Engineer: The target is a bacterial short-chain dehydrogenase/reductase (SDR), possibly a single domain of it.
Target sequence: MAISLKPLRNQVIVITGASSGIGLVTARMAAKQGAKLVVAARNEDALRQLVEEIRASGGEAIYVVADVGREEDVNRIADAAIAHFGG
Starting nanobody, numbered sequentially from its first residue: QVQLQESGGGLVQAGGSLRLSCAASGTDLSLYTVGWYRQAPGKERELVASITSGGRTDYADSVKGRFTISRDNAKNTVYLQMNSLKPEDTAVYYCAVSAVGYADSEKDFQYWGQGTQVTVSS
Every structure and binding effect discussed here is inferred by computation; none has been observed in an experiment.

Engineer: The first mutant combines L31S in CDR1, R56V in CDR2 and Y102L in CDR3. How does it compare with the starting design?

Analyst: It is predicted to bind better, so all three mutations enter the working design. Ser31 keeps what Leu31 had, a backbone hydrogen bond to the target's Arg76 and packing against it. Arg56 sat near the target's Arg48, and Val56 now only grazes that residue. Tyr102 touched the target's Val51, Glu52, Arg55 and Tyr63, whereas Leu102 meets Arg48 and Tyr63. One of Gly101's hydrogen bonds to Tyr63 is lost. Relief of the repulsion between two arginines may contribute, but the three mutations aren't separated.

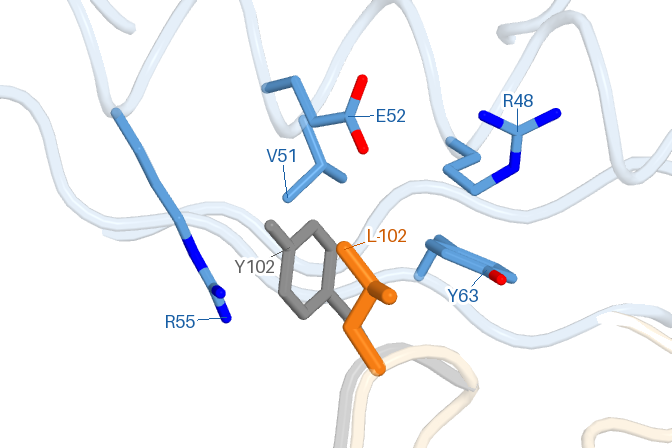
Close-up of Y102L with the target's Arg48, Val51, Glu52, Arg55 and Tyr63; the old side chain is gray, the new one orange and the target's residues blue. These views use one predicted model apiece and draw its polar contacts as dashes; the discussion ignores those that don't recur across predictions.

Engineer: Now T52H in CDR2 with Q110E at the far end of CDR3. What does that mutant do?

Analyst: Predicted affinity falls sharply, and the working design stays as it was. Thr52 hydrogen-bonds to the target's Glu44, while His52 makes only slight contact there. Gln110 packs against the target's Ala83, but Glu110 comes close to the target's Asp79. Two negative charges near each other should repel, which is a plausible part of the loss. The pair doesn't show how much each mutation costs.

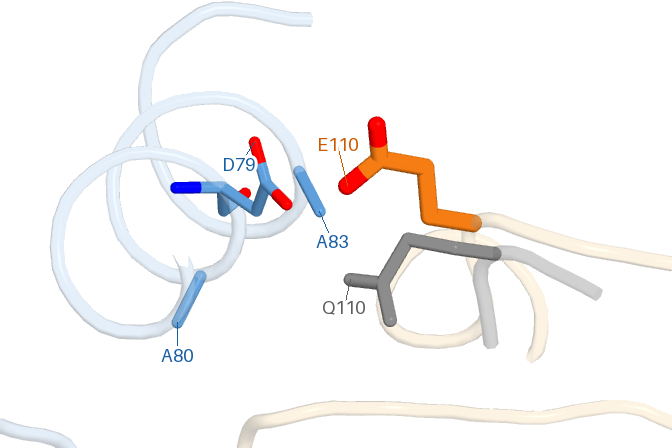
Close-up of Q110E with the target's Asp79, Ala80 and Ala83.

Engineer: What about T52H again, this time with V56Q, also in CDR2, and V100L in CDR3?

Analyst: This mutant is much less likely to bind, by the model, and it is dropped. In the working design, Thr52 holds its hydrogen bond to the target's Glu44, Val56 lightly touches Arg48, and Val100 packs on Ile62 and Ala80. The model finds no reliable placement for the mutant, so its new contacts can't be read. Leucine is larger than valine and may crowd position 100, but that is only one possibility among three mutations.

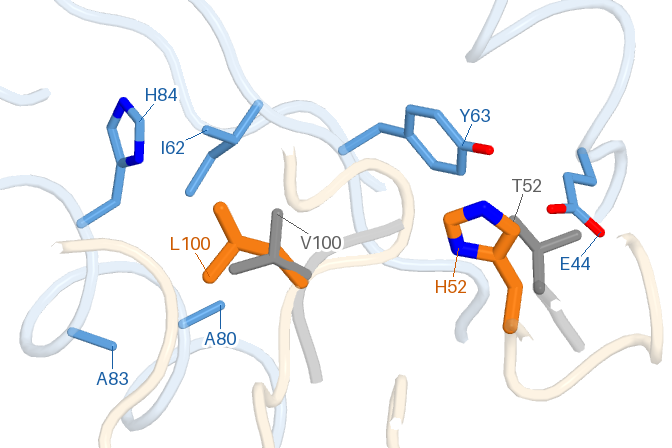
Close-up of V100L and T52H with the target's Glu44, Ile62, Tyr63, Ala80, Ala83 and His84.

Engineer: Next, S31G in CDR1 and G101F in the middle of CDR3?

Analyst: The pair is expected to hurt binding badly, so neither mutation is kept. Ser31 contacts the target's Arg76 through a backbone hydrogen bond and packing. Gly101 shares a backbone-to-backbone hydrogen bond with the target's Tyr63. With both residues changed, the predicted position of the binder becomes unreliable. Phenylalanine puts a large ring where glycine has no side chain, which may disturb that close backbone contact, though S31G could also matter.

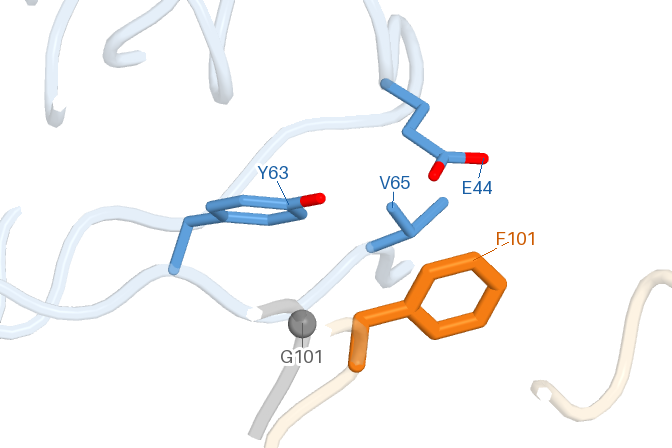
Close-up of G101F with the target's Glu44, Tyr63 and Val65.

Engineer: And L102A alone, in CDR3?

Analyst: Predicted binding is improved, and Ala102 joins the working design. Leu102 packs on the target's Arg48 and Tyr63, while Ala102 keeps only Tyr63. Val56, in CDR2, now packs on Arg48 instead. Since this is a single mutation, the gain belongs to it. The smaller side chain probably leaves room for the neighboring loop to settle against Arg48.

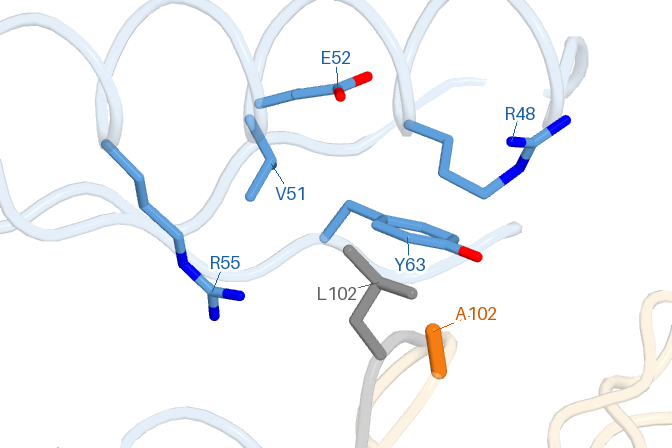
Close-up of L102A with the target's Arg48, Val51, Glu52, Arg55 and Tyr63.

Engineer: How does the mutant with G54R in CDR2 and D108N in CDR3 fare?

Analyst: It is predicted to bind far worse, and the working design is unchanged. Gly54 gives a backbone hydrogen bond to the target's Glu44. Arg54 packs on Glu44 instead, and its side chain hydrogen-bonds to the backbone of the target's Arg42. Asn108 keeps Asp108's hydrogen bond to His84 but loses the packing, and Val56 comes away from Arg48. The long arginine may push CDR2 out of its earlier fit, despite a charge opposite to that of Glu44. The share due to D108N is unknown.

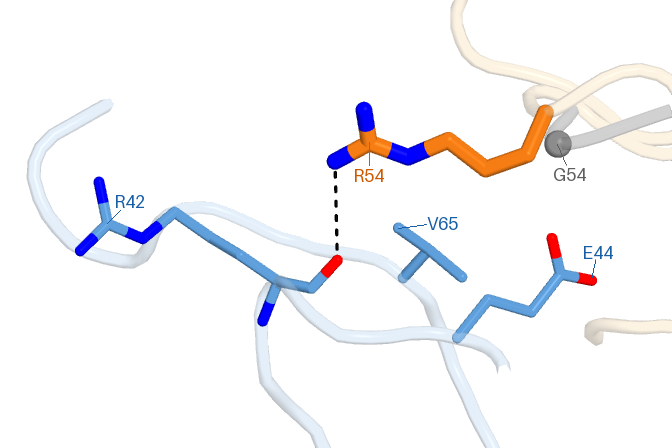
Close-up of G54R with the target's Arg42, Glu44 and Val65.

Engineer: Try D28I in CDR1 together with A99Y and A102L in CDR3. What is the prediction?

Analyst: Predicted affinity drops by a wide margin, and none of the three is carried forward. Position 28 has no steady contact with the target before or after. Ala99 packs on the target's Arg76 and Ala80, and Tyr99 on Arg76 and Asp79. Leu102 reaches more of the target than Ala102 does: Arg48, Val51 and Tyr63, plus a backbone hydrogen bond to Arg55. Yet Ser31 loses both its contacts with Arg76. Bulky Tyr99 may displace CDR1 there, but the mutations aren't tested apart.

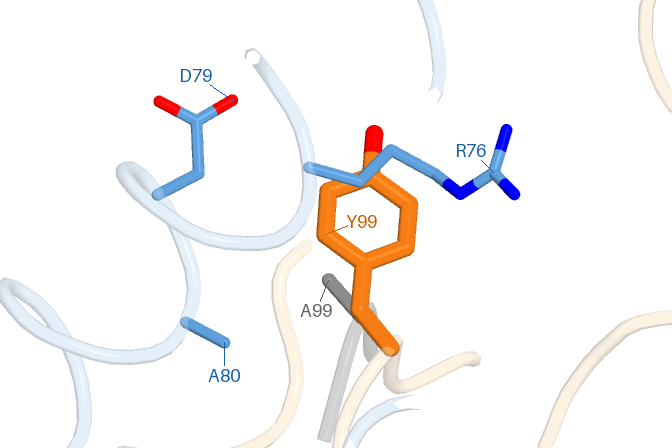
Close-up of A99Y with the target's Arg76, Asp79 and Ala80.

Engineer: What happens with S31W in CDR1 and G101L in CDR3?

Analyst: Binding is predicted to be much weaker, so the working design stands. At stake are Ser31's backbone hydrogen bond and packing on the target's Arg76, and Gly101's backbone pairing with Tyr63. The model can't place this mutant with any certainty. Both new side chains are much larger than the old ones, and crowding is a reasonable guess, with no way here to divide the blame.

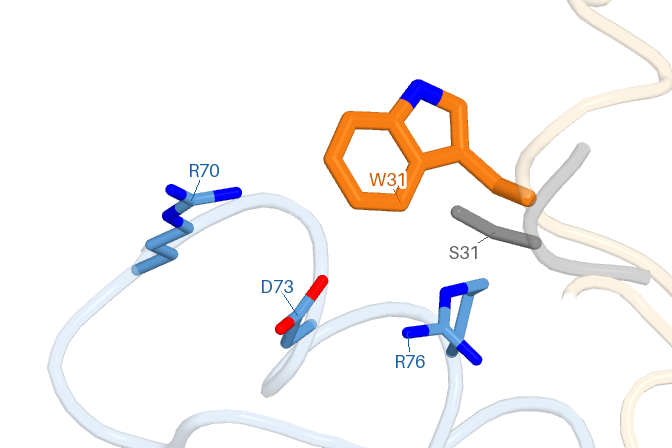
Close-up of S31W with the target's Arg70, Asp73 and Arg76.

Engineer: Consider V56W in CDR2 with A99M and G101E in CDR3.

Analyst: The model expects this mutant to hurt binding greatly, and it is set aside. Trp56 gains contacts, packing on the target's Glu44, Asp45 and Arg48 and hydrogen-bonding to Asp45. Met99 keeps Ala80 but loses Arg76. Glu101 packs on Tyr63 without the backbone hydrogen bond and lies near Glu44, another negative charge. Lys107 loses its contacts with the target's His84, and Asp108 no longer packs there. Charge repulsion at 101 may contribute, but three mutations are mixed together.

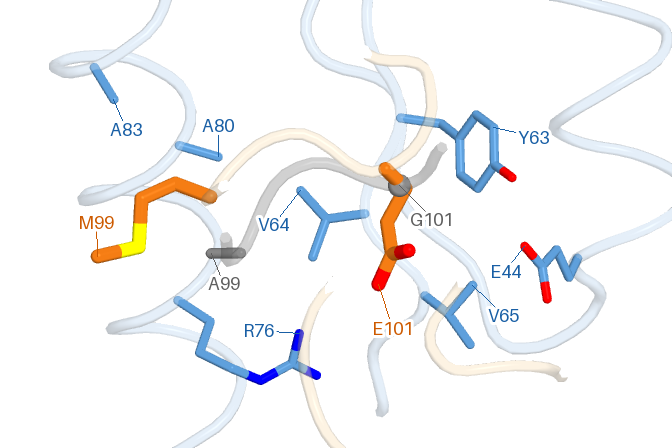
Close-up of A99M and G101E with the target's Glu44, Tyr63, Val64, Val65, Arg76, Ala80 and Ala83.

Engineer: Then A99M with G101D and D108R, all in CDR3?

Analyst: This one is also far less likely to bind, by the model, and nothing is kept. The mutations touch three contact points: Ala99 on the target's Arg76 and Ala80, Gly101's backbone bond with Tyr63, and Asp108's hydrogen bond and packing with His84. The mutant's own contacts remain unresolved. D108R replaces a short acidic side chain with a long basic one, which may not suit the space beside His84, but that can't be isolated.

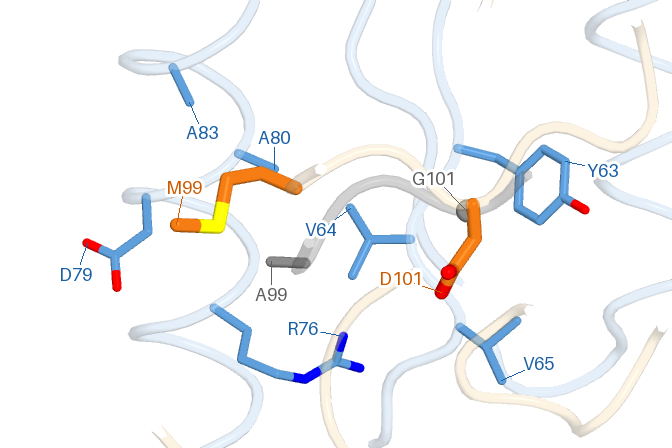
Close-up of A99M and G101D with the target's Tyr63, Val64, Val65, Arg76, Asp79, Ala80 and Ala83.

Engineer: What about A99N with Q110M, at the two ends of the CDR3 contact?

Analyst: The pair is expected to help, and both mutations go into the working design. Ala99 packed on the target's Arg76 and Ala80; Asn99 hydrogen-bonds to Arg76 and packs on it. Met110 has no steady contact, so Gln110's packing on Ala83 is gone, and Tyr32 in CDR1 also lets go of Arg76. The polar asparagine side chain offers Arg76 a hydrogen bond that alanine can't, a likely source of the gain, although Q110M came with it.

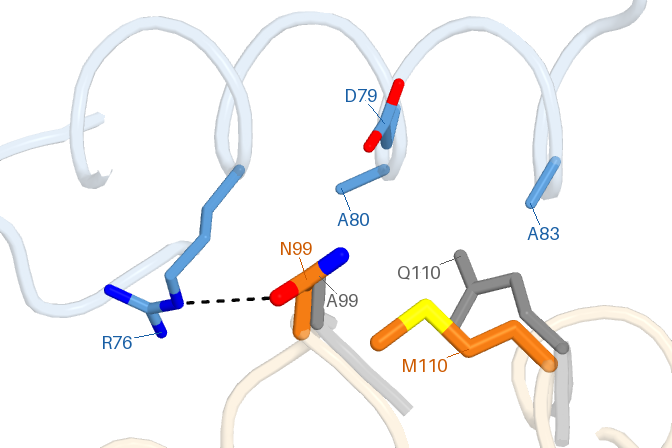
Close-up of A99N and Q110M with the target's Arg76, Asp79, Ala80 and Ala83.

Engineer: G101L on its own, in CDR3?

Analyst: Predicted binding is greatly reduced, and Gly101 stays. This single mutation carries the whole loss. Gly101 pairs backbone to backbone with the target's Tyr63, and with leucine there the model no longer gives a dependable pose. The likeliest reason is size: glycine has no side chain to keep the two backbones apart.

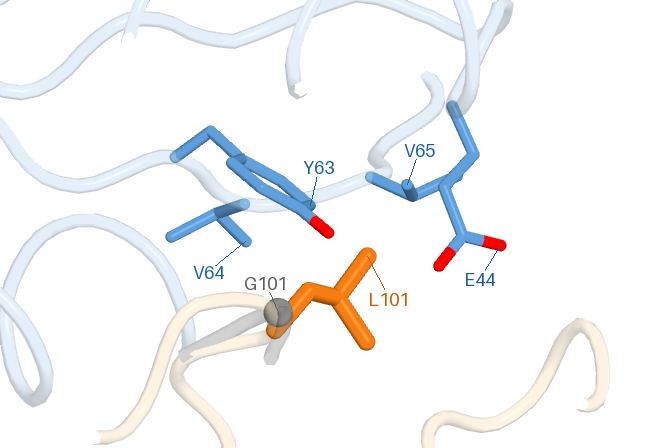
Close-up of G101L with the target's Glu44, Tyr63, Val64 and Val65.

Engineer: How about S31G in CDR1, G54D in CDR2 and D108P in CDR3 together?

Analyst: The mutant is predicted to bind much worse, so the working design is untouched. Ser31 and Gly54 give backbone hydrogen bonds to the target's Arg76 and Glu44, and Asp108 bonds to and packs on His84. No trustworthy arrangement emerges for the mutant. Proline's side chain can't form a hydrogen bond, so Asp108's link to His84 would probably be lost, though the other two mutations may matter as much.

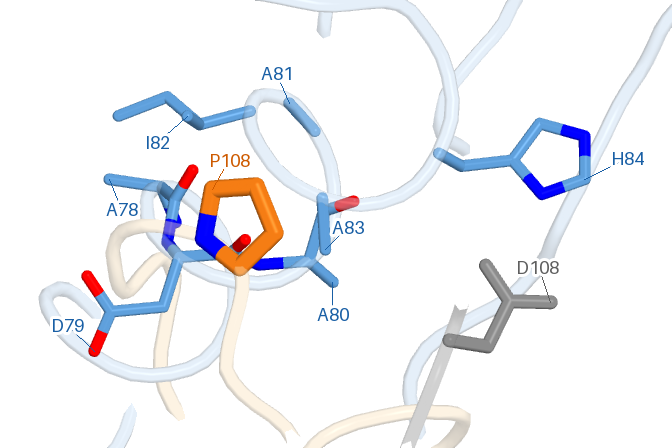
Close-up of D108P, laid onto the earlier design's pose, with the target's Ala78, Asp79, Ala80, Ala81, Ile82, Ala83 and His84.

Engineer: And G54L in CDR2 with G101S in CDR3?

Analyst: Predicted affinity falls heavily, and both glycines remain. Gly54 supplies a backbone hydrogen bond to the target's Glu44, and Gly101 one to Tyr63. The mutant's interface is too uncertain to describe. Either new side chain may interfere with a close backbone contact. Serine is small, so leucine at 54 might be the heavier burden, but the pair leaves that open.

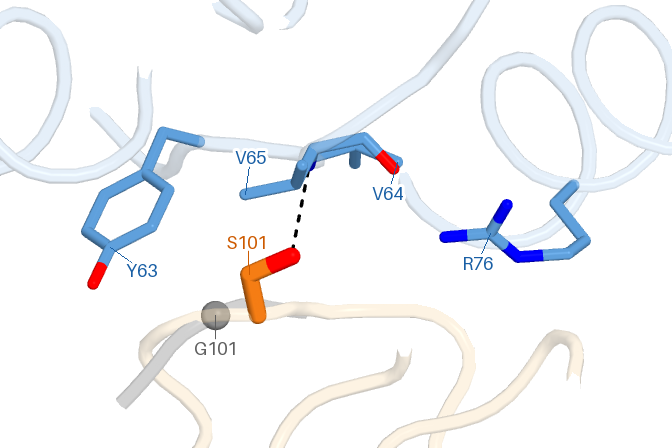
Close-up of G101S with the target's Tyr63, Val64, Val65 and Arg76.

Engineer: T52N alone, in CDR2?

Analyst: It is expected to hurt, and by a large amount, so Thr52 stays. The contacts don't explain why. Asn52 keeps the hydrogen bond to the target's Glu44, packs on it and adds a hydrogen bond to Tyr63. Ser53 gains a hydrogen bond to Glu44, and Ala102 a backbone one to Arg55. More contacts come with a worse prediction.

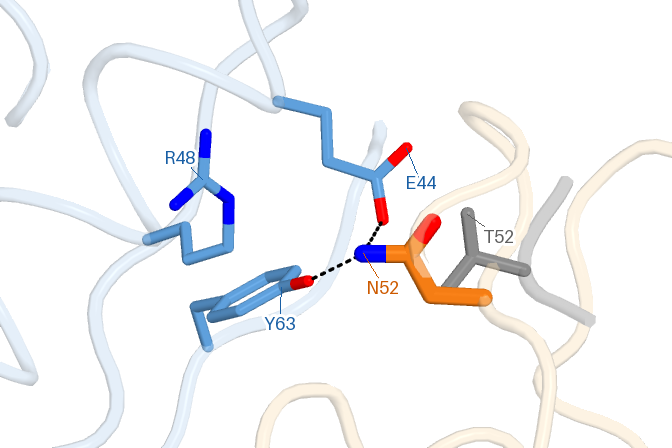
Close-up of T52N with the target's Glu44, Arg48 and Tyr63.

Engineer: What does the model say about V56D in CDR2 with D108S in CDR3?

Analyst: This mutant is much less likely to bind, by the model, and it is rejected. Val56 lightly touches the target's Glu44 in the working design, while Asp108 hydrogen-bonds to His84 and packs on it. The mutant's placement is unclear. Asp56 would bring a negative charge toward Glu44, a possible source of repulsion, but D108S may be just as costly.

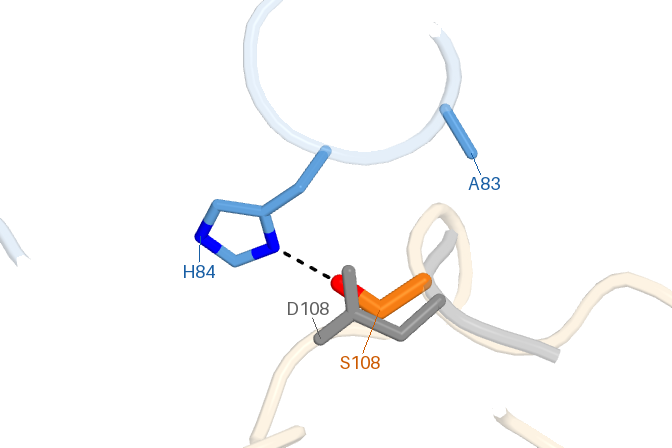
Close-up of D108S with the target's Ala83 and His84.

Engineer: Which design ends up best, and what separates it from the start?

Analyst: The best is the working design after A99N and Q110M. It carries L31S, R56V, Y102A, A99N and Q110M, and is predicted to bind far better than the starting nanobody.
Final design: QVQLQESGGGLVQAGGSLRLSCAASGTDLSSYTVGWYRQAPGKERELVASITSGGVTDYADSVKGRFTISRDNAKNTVYLQMNSLKPEDTAVYYCAVSNVGAADSEKDFMYWGQGTQVTVSS

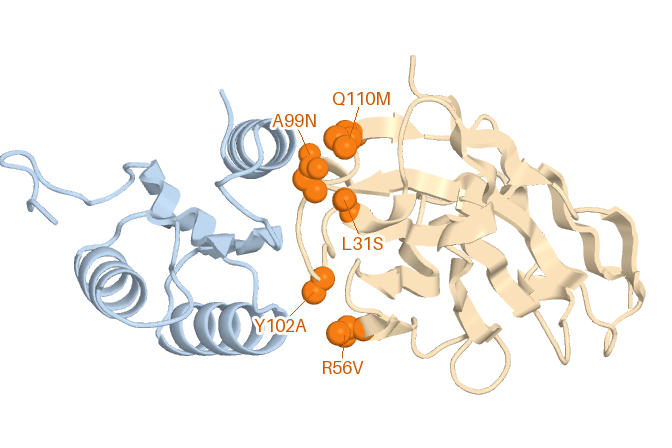
The whole final complex, with the target pale blue, the binder pale orange and the side chains that differ from the start shown as orange spheres.

Engineer: So what does this target want from a binder?

Analyst: The predictions favor a close backbone fit at the center, with small or polar side chains around it. Gly101 should stay glycine: leucine alone is very costly, and every mutant with another residue there does badly. Gly54, which reaches Glu44 through its backbone, also looks best kept, though its replacements were only tried in combinations. Position 102 favors a small side chain, since alanine beats leucine in a direct comparison.

Thr52 is worth keeping beside Glu44. Asparagine alone hurts despite its extra contacts, so counting contacts is a poor guide. At 99, polar asparagine facing Arg76 looks favorable, while tyrosine and methionine appear only in losing combinations. Asp108 is best left to hold His84, alongside Lys107, which was never varied. Val100, packed on Ile62 and Ala80, also seems worth keeping. Ser31 serves Arg76 through its backbone, and neither glycine nor tryptophan appears there in a successful mutant.

Charge needs care: avoid placing a positive side chain by Arg48, or negative ones near Glu44 or Asp79. Those warnings, like the ones for 31, 54, 99, 100 and 108, rest on combined mutations and remain tentative.